# Designing a minibinder for CmpD

The target is the bicarbonate transport ATP-binding protein CmpD.

Target sequence: MAAQVTAVSMPLLVCADLRKTFNAGLAGARPALNGVDLALDRGDFVVIIGSNGAGKSTLLNTIAGAIEPDGGSIALDGQDITGLAAHRRAGMIARVFQDPMIGTAAAMTIEENLALAEQRGQRRGFARHLDGAKRDRYRALLAGLALGMEDRLSTPVAQLSGGQRQALSLIMASLSRPSLLLLDEHTAALDPRTADLIMATTLRIVAEQSLTTLMVTHNMRQAIETGNRLVMMDAGRIRDDIGGTEKARLTPADLVEKFRIENDRMLLGT

Starting binder: GLEIKIVEFEEKENHVSVAVKVEDDGETVGEILIDFSRDEDDDDGRFKVTNFYAYFDDDDFDDLDEIDLIIEIILEFVQARR

Computed backbone of the complex, before any changes:
Amino acid sequence: MAAQVTAVSMPLLVCADLRKTFNAGLAGARPALNGVDLALDRGDFVVIIGSNGAGKSTLLNTIAGAIEPDGGSIALDGQDITGLAAHRRAGMIARVFQDPMIGTAAAMTIEENLALAEQRGQRRGFARHLDGAKRDRYRALLAGLALGMEDRLSTPVAQLSGGQRQALSLIMASLSRPSLLLLDEHTAALDPRTADLIMATTLRIVAEQSLTTLMVTHNMRQAIETGNRLVMMDAGRIRDDIGGTEKARLTPADLVEKFRIENDRMLLGT
Amino acid sequence: GLEIKIVEFEEKENHVSVAVKVEDDGETVGEILIDFSRDEDDDDGRFKVTNFYAYFDDDDFDDLDEIDLIIEIILEFVQARR
């Protein structure tokens, strides 16, 4: 058997006219997505920046199925997933959160967390068990993090530092071999050295698995240095989508200037 | 019948992480980790599933409607504590 070859030019993720207003029809209604169109090709690493309240988290939550949009659609690998609950998307979409305590089971051991994540979205009937070969593989994965975790497979996750727990969460997200990886400011709560380590690990995993990735960050250096596309959001809309040689030439000063110009136009209301 | 035993419950203002073992006649047949979050901008205060890992030892437990029911039960437990 030949591998299935169906469509070569189709984007992996298509968000079309996504709309979301919280508390619609009530006092205090809050528009969060105001017609977002976004498409990712396979292997894209798209970085999203924007001010707080620009709709970045709402967009990630809507793609992940945690928020149901008021309008528009989401297709992943050609399948309309707009109406699927988050747990039904979990086999295709993995997520790493800003809070290192999210995405791991603190009372379970490192190896138990890894085994749980490795089975995510996989067909039942492949035994989940911890044998010597599996443990050796986990040791190798953890050794690559340089966080001293490879000899602690039986340690409850509660005993890990925030950085170690975030590294574990990242490995867990990658083990299910998702179609789409969502990174929600996943280094923002870490000290700078640990953040650099987690980011380097992220880039290695993404490259090794050719993961299609969507990352939200407030770090302008990460935004410039990471990924092949930079998307700027404001007021629930995409304002810029920059890739290729244009992205490669950006500096942090360029981003600060673009951000200031967009904010000035919004503030002036013209 | 099936029993849901909570092995982890981590709670913050806008986030809850719940890990459970699903048992059938005292024997673990599955493990689930669910993260629930609520949006500060949404005044209704409802938690939603934001992350999900699940493993089940038996193919007989691959009915998504049963998984939906288990998630709903856990969500009701989470909401009742608030």

Nothing here was measured in a lab: every structure and every effect is a computed prediction.

## Design 1

Q: What does F52->Y/I67->Q do to the starting binder?

A: The predicted effect is positive, and this becomes the running best. On the binder's fourth strand, Y52 keeps phenylalanine's packing against target H87 and A90 and its backbone hydrogen bond to target R120. In the binder's helix, I67 only grazes target H87, and Q67 has no lasting contact. Both substitutions add polarity, but the contacts do not explain the gain.

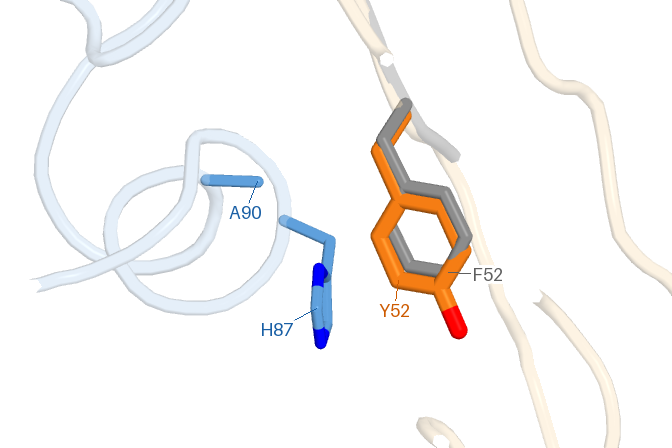
F52->Y beside target H87 and A90, with the old side chain gray, the new one orange and target residues blue. In every panel, a dashed line is a polar contact in that particular model; a bond that most other predictions lack is treated as absent in the text.

## Design 2

Q: How does the running best respond to H15->F/E40->P?

A: Negatively, in the prediction, so both are dropped. On the binder's second strand, F15 rests against target I102 just as histidine does. In a binder loop, proline gives up E40's packing on target F22 and its salt bridge to target R30. That loss, or a stiffer loop, may be the cost, though neither substitution is tested alone.

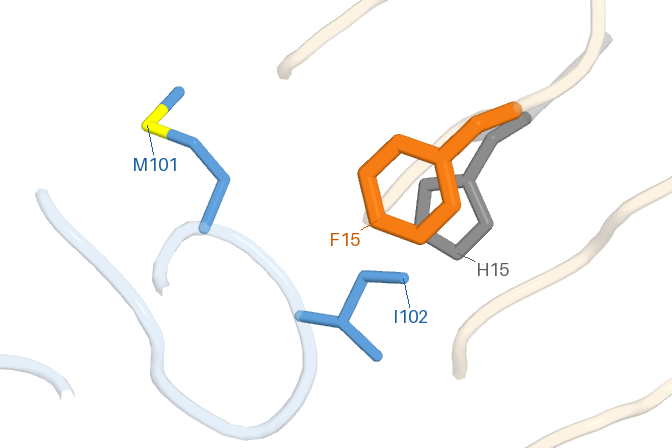
H15->F with target M101 and I102.

## Design 3

Q: What comes of Y55->Q/I71->S?

A: The predicted effect is neutral, and the running best stands. On the fourth strand, Q55 loses tyrosine's hydrogen bonds to the backbone of target A127 and R128, but lies against target L116, Q119 and R128. In the helix, the small S71 loses contact with target H87, which binder I70 picks up, perhaps in compensation.

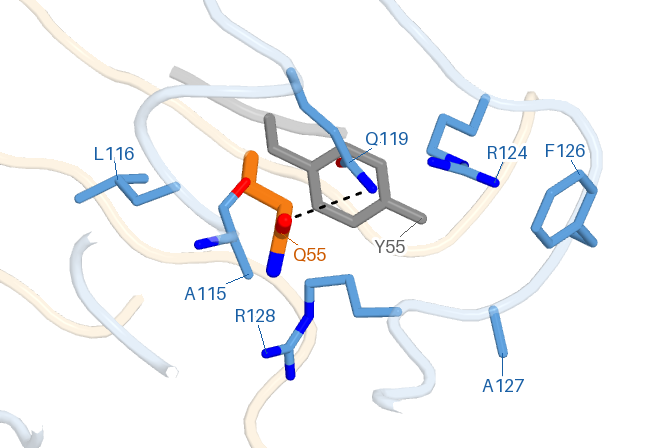
Y55->Q with target residues including L116, Q119, A127 and R128.

## Design 4

Q: What is the effect of E31->Y/D41->Y/K48->S/D65->E?

A: No real change is predicted, and none is kept. On the third strand, Y31 trades a salt bridge with target R128 for packing on target M108. In the loop, Y41 gives up a salt bridge with target K20 and leans on target R30. On the fourth strand, S48 gains a hydrogen bond to target A66's backbone, while the helix's E65 loses aspartate's salt bridge to target R88. Gains and losses may cancel.

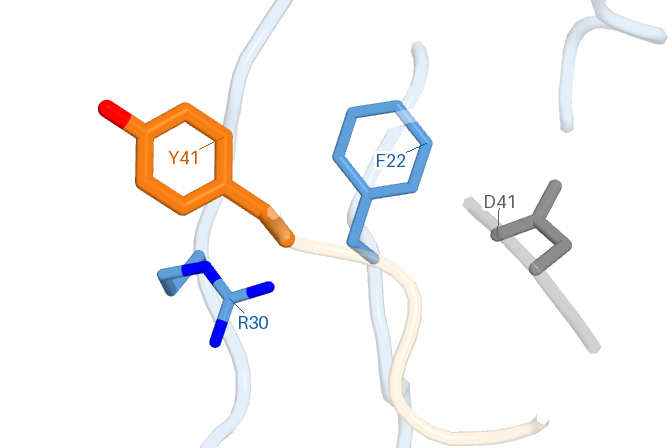
D41->Y with target F22 and R30, the old binder laid onto the new pose.

## Design 5

Q: What happens with L64->E/D68->Q in the binder's helix?

A: The predicted effect is neutral, so the running best is unchanged. E64 keeps leucine's packing on target R88 and adds a salt bridge to it. Q68 still hydrogen-bonds to target H87 but, being uncharged, loses aspartate's bridge to R88. One acidic partner for that arginine appears to replace another.

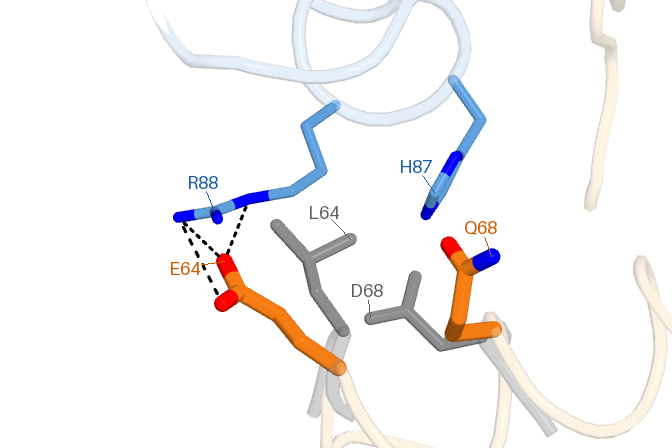
L64->E/D68->Q with target H87 and R88.

## Design 6

Q: How does Y52->L/D62->E fare?

A: Its predicted effect is negative, and the pair is discarded. Binder L52 still touches target H87 and A90, but the backbone hydrogen bond to target R120 disappears. In a binder loop, E62 loses aspartate's packing and salt bridge with target R123, despite having the same charge. Either the missing ring or the longer acid could be responsible.

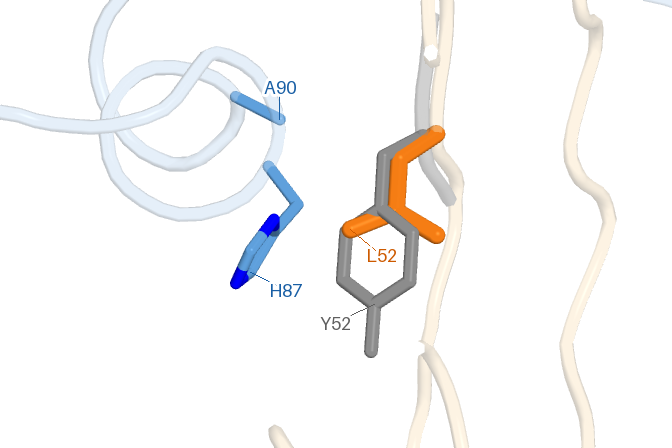
Y52->L with target H87 and A90.

## Design 7

Q: What follows from E8->R/K48->R?

A: A strongly negative effect is predicted, and neither is kept. On the first strand, E8 nestles against target A105, A106 and A107 and hydrogen-bonds to A107's backbone, whereas R8 only packs on A107. Binder position 48 skims the target with either lysine or arginine. Position 8 is therefore the likelier cause: a carboxylate can accept hydrogen bonds from backbone NH groups, and arginine's side chain cannot.

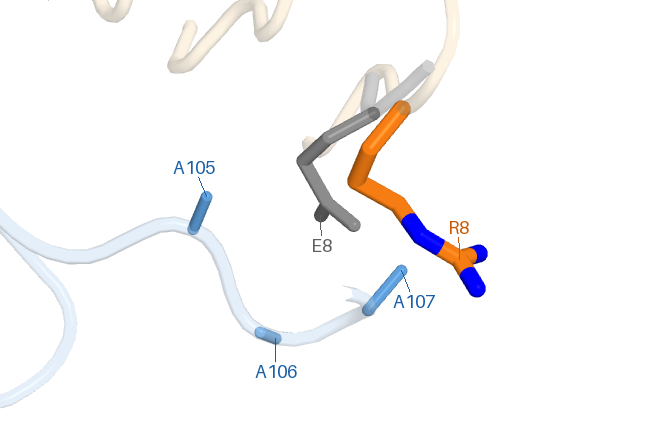
E8->R with target A105, A106 and A107.

## Design 8

Q: What does A19->I/E31->A do?

A: The predicted effect is negative, so the running best stays. On the second strand, the larger I19 packs on target A105 and M108, which alanine hardly reaches, while binder E8 loses its packing on target A105 and A106. Binder A31 gives up the salt bridge to target R128. Design 4 loses that bridge without a net penalty, so crowding of E8 is a plausible, unproven explanation.

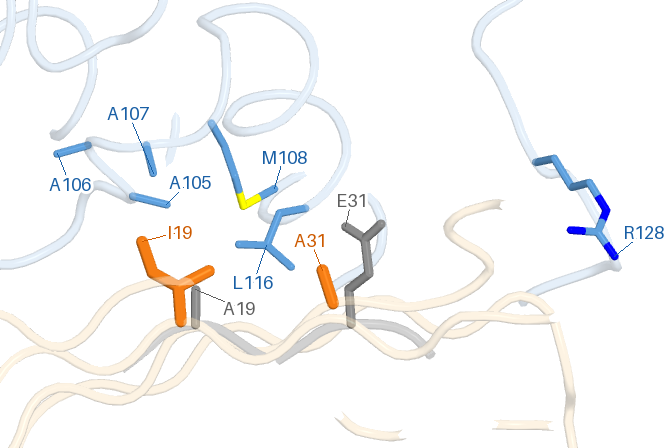
A19->I/E31->A with target residues including A105, A106, M108 and R128.

## Design 9

Q: What is the result of L33->Y/D41->E/Y52->H/I71->M?

A: The predicted effect is strongly negative, and all four are dropped. The complex cannot be modelled with confidence, so the new contacts are unknown. In the running best, L33 on the third strand lies against target G103, T104 and A105, where tyrosine might be too bulky. Binder D41 meets target K20, F22 and N23, and binder Y52 and I71 both touch target H87. No single cause can be identified.

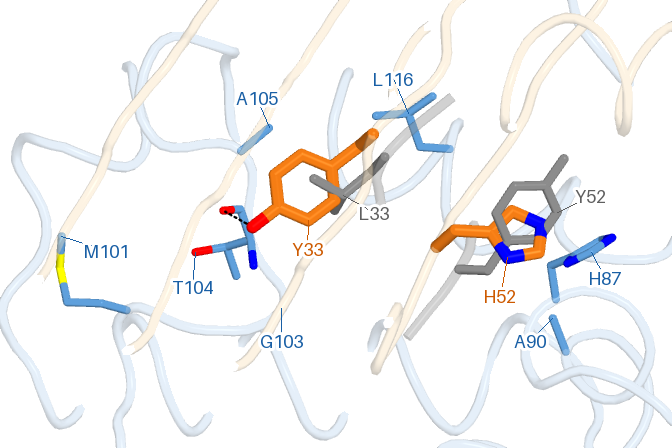
L33->Y/Y52->H with target residues including H87, A90, G103, T104 and A105.

## Design 10

Q: How does Y55->R/I71->V compare with the running best?

A: The predicted effect is positive, and both are carried forward. Binder R55 leaves tyrosine's contacts with target A127 and R128, keeps target Q119, and adds target A115, L116 and F126. Binder E31 now meets F126 too, and V71 preserves the packing on target H87. Arginine's long, flexible chain may suit this largely nonpolar patch, but the credit belongs to the pair.

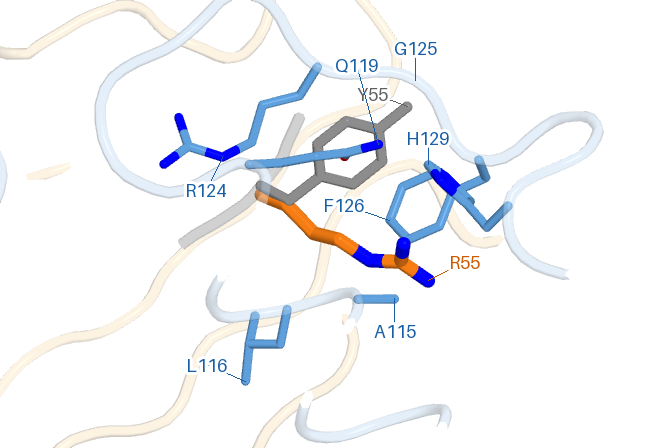
Y55->R with target residues including A115, L116, Q119 and F126.

## Design 11

Q: What does D41->Q/D57->E change?

A: Very little: the predicted effect is neutral, and neither is adopted. Binder Q41 swaps a backbone hydrogen bond and packing with target R30 for a backbone hydrogen bond to target N23. In another binder loop, E57 leaves target F126 for target R123 and R124, forming a salt bridge with R124. Such exposed bridges compete with water and may add little.

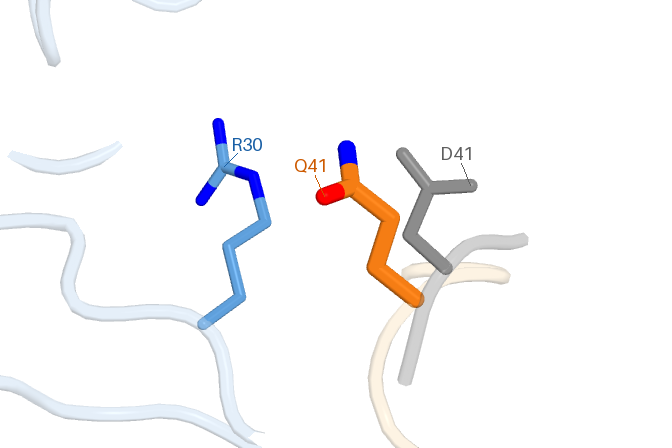
D41->Q with target R30.

## Design 12

Q: What happens with R55->Y/F56->R?

A: Here the predicted effect is negative, and the running best holds. The restored binder Y55 touches target L116, Q119 and R128 but misses target A115 and F126. Next along the strand, R56 loses phenylalanine's faint contact with F126, and binder E31 loses that residue as well. This fits a role for F126, although the added charge at 56, near an arginine-rich target loop, could also matter.

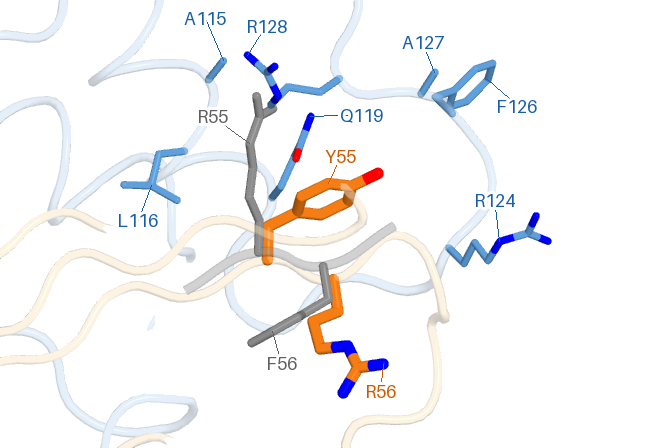
R55->Y/F56->R with target residues including A115, L116, F126 and R128.

## Design 13

Q: What is the outcome of E10->Q/D65->Q?

A: The predicted effect is negligible, and the pair is left behind. On the first strand, Q10 loses the salt bridge to target R165, and in the helix Q65 loses the one to target R88. Neither bridge seems essential, perhaps in R88's case because binder D68 offers another acid nearby.

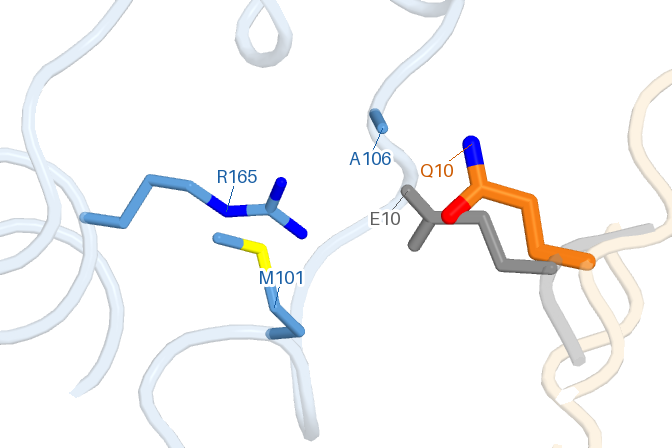
E10->Q with target M101, A106 and R165.

## Design 14

Q: How does A19->E/D42->V/R55->M/F56->Y fare?

A: It is predicted to be neutral, so the running best remains. Binder E19 hydrogen-bonds to the backbone of target A106 and A107 as binder E8 loses its bond to A107, suggesting that one glutamate stands in for the other. In the loop, V42 packs on target F22 as aspartate does. Binder M55 leaves target A115, L116 and Q119 but keeps F126 and adds H129, and binder Y56, like phenylalanine, only brushes F126.

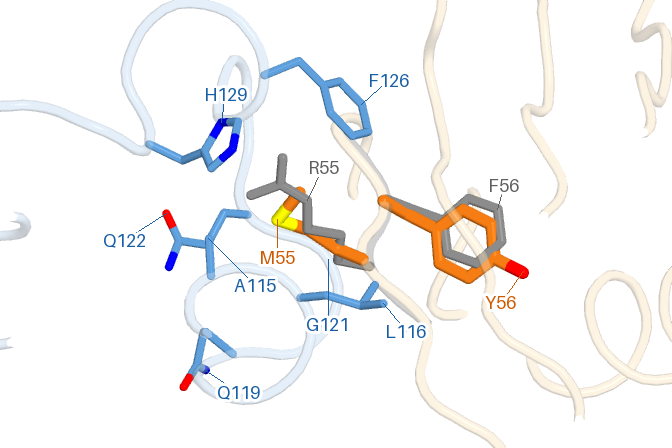
R55->M/F56->Y with target residues including L116, Q119, F126 and H129.

## Design 15

Q: What does K12->R/L33->M/T50->V/L64->E do?

A: The predicted effect is positive, making this the running best. On the first strand, R12 retains lysine's salt bridge to target D99 and packing on target M101. The flexible binder M33 adds target G103 to leucine's contacts with T104, A105 and L116. On the fourth strand, V50 meets target F97 as threonine does, with a methyl replacing the hydroxyl. Binder E64 adds a salt bridge to target R88, this time with binder D68 still present, unlike in design 5. Any of the four may contribute.

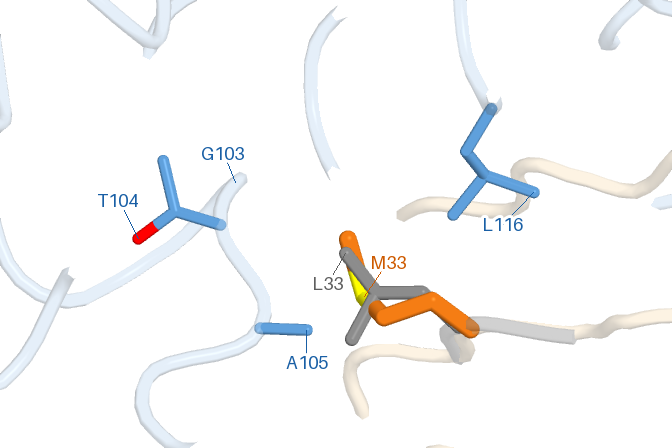
L33->M with target G103, T104, A105 and L116.

## Design 16

Q: What comes of Y53->M/D57->E?

A: A neutral effect is predicted, and neither is kept. On the fourth strand, M53 preserves the packing on target L116, A117 and M172 but loses tyrosine's hydrogen bond to target A173's backbone, suggesting that nonpolar bulk matters more here. Binder position 57 only skims the target with either acid, and binder D59 loses its salt bridge to target R123.

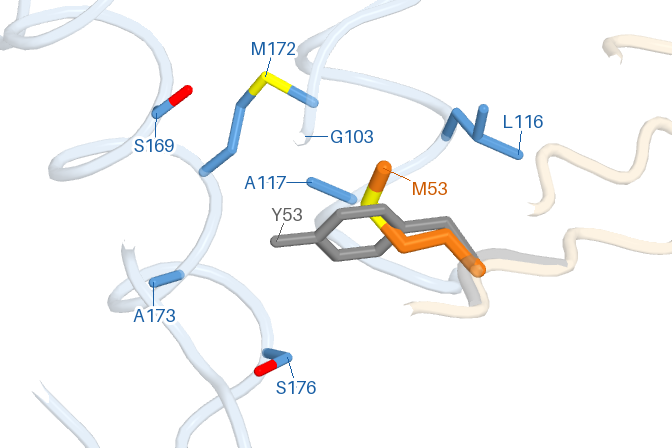
Y53->M with target residues including L116, A117, M172 and A173.

## What CmpD wants from a binder

The overall best is design 15, which carries K12->R/L33->M/T50->V/F52->Y/Y55->R/L64->E/I67->Q/I71->V. Its interface is modelled with confidence, and the predicted effect relative to the start is strongly positive.

Final binder: GLEIKIVEFEERENHVSVAVKVEDDGETVGEIMIDFSRDEDDDDGRFKVVNYYARFDDDDFDDEDEQDLIVEIILEFVQARR

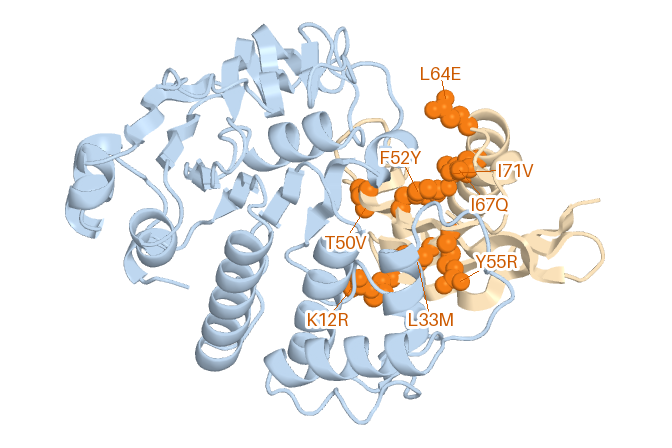
The final complex, with the target pale blue, the binder pale orange and side chains that differ from the start as orange spheres.

The predictions favor a binder whose strands supply most of the packing. That means methionine or leucine at 33 against target G103 to A105, valine or threonine at 50 against target F97, tyrosine at 52 against target H87 and A90, and a large hydrophobic residue at 53 against target L116, A117 and M172. At binder 55, they favor a long side chain that reaches target F126, such as arginine.

Among polar contacts, they favor a glutamate at binder 8 facing the backbone of target A106 and A107, a basic residue at 12 for target D99, and helix acids at 64 and 68 around target R88. The salt bridges from binder 10 and 65 appear dispensable, and position 41 tolerates variety.

The predictions argue most strongly against reversing the charge at binder 8 and against the combination in design 9. They also caution against isoleucine at 19, proline at 40, leucine at 52 and arginine at 56. Each appears only alongside another substitution, so these warnings remain inferences.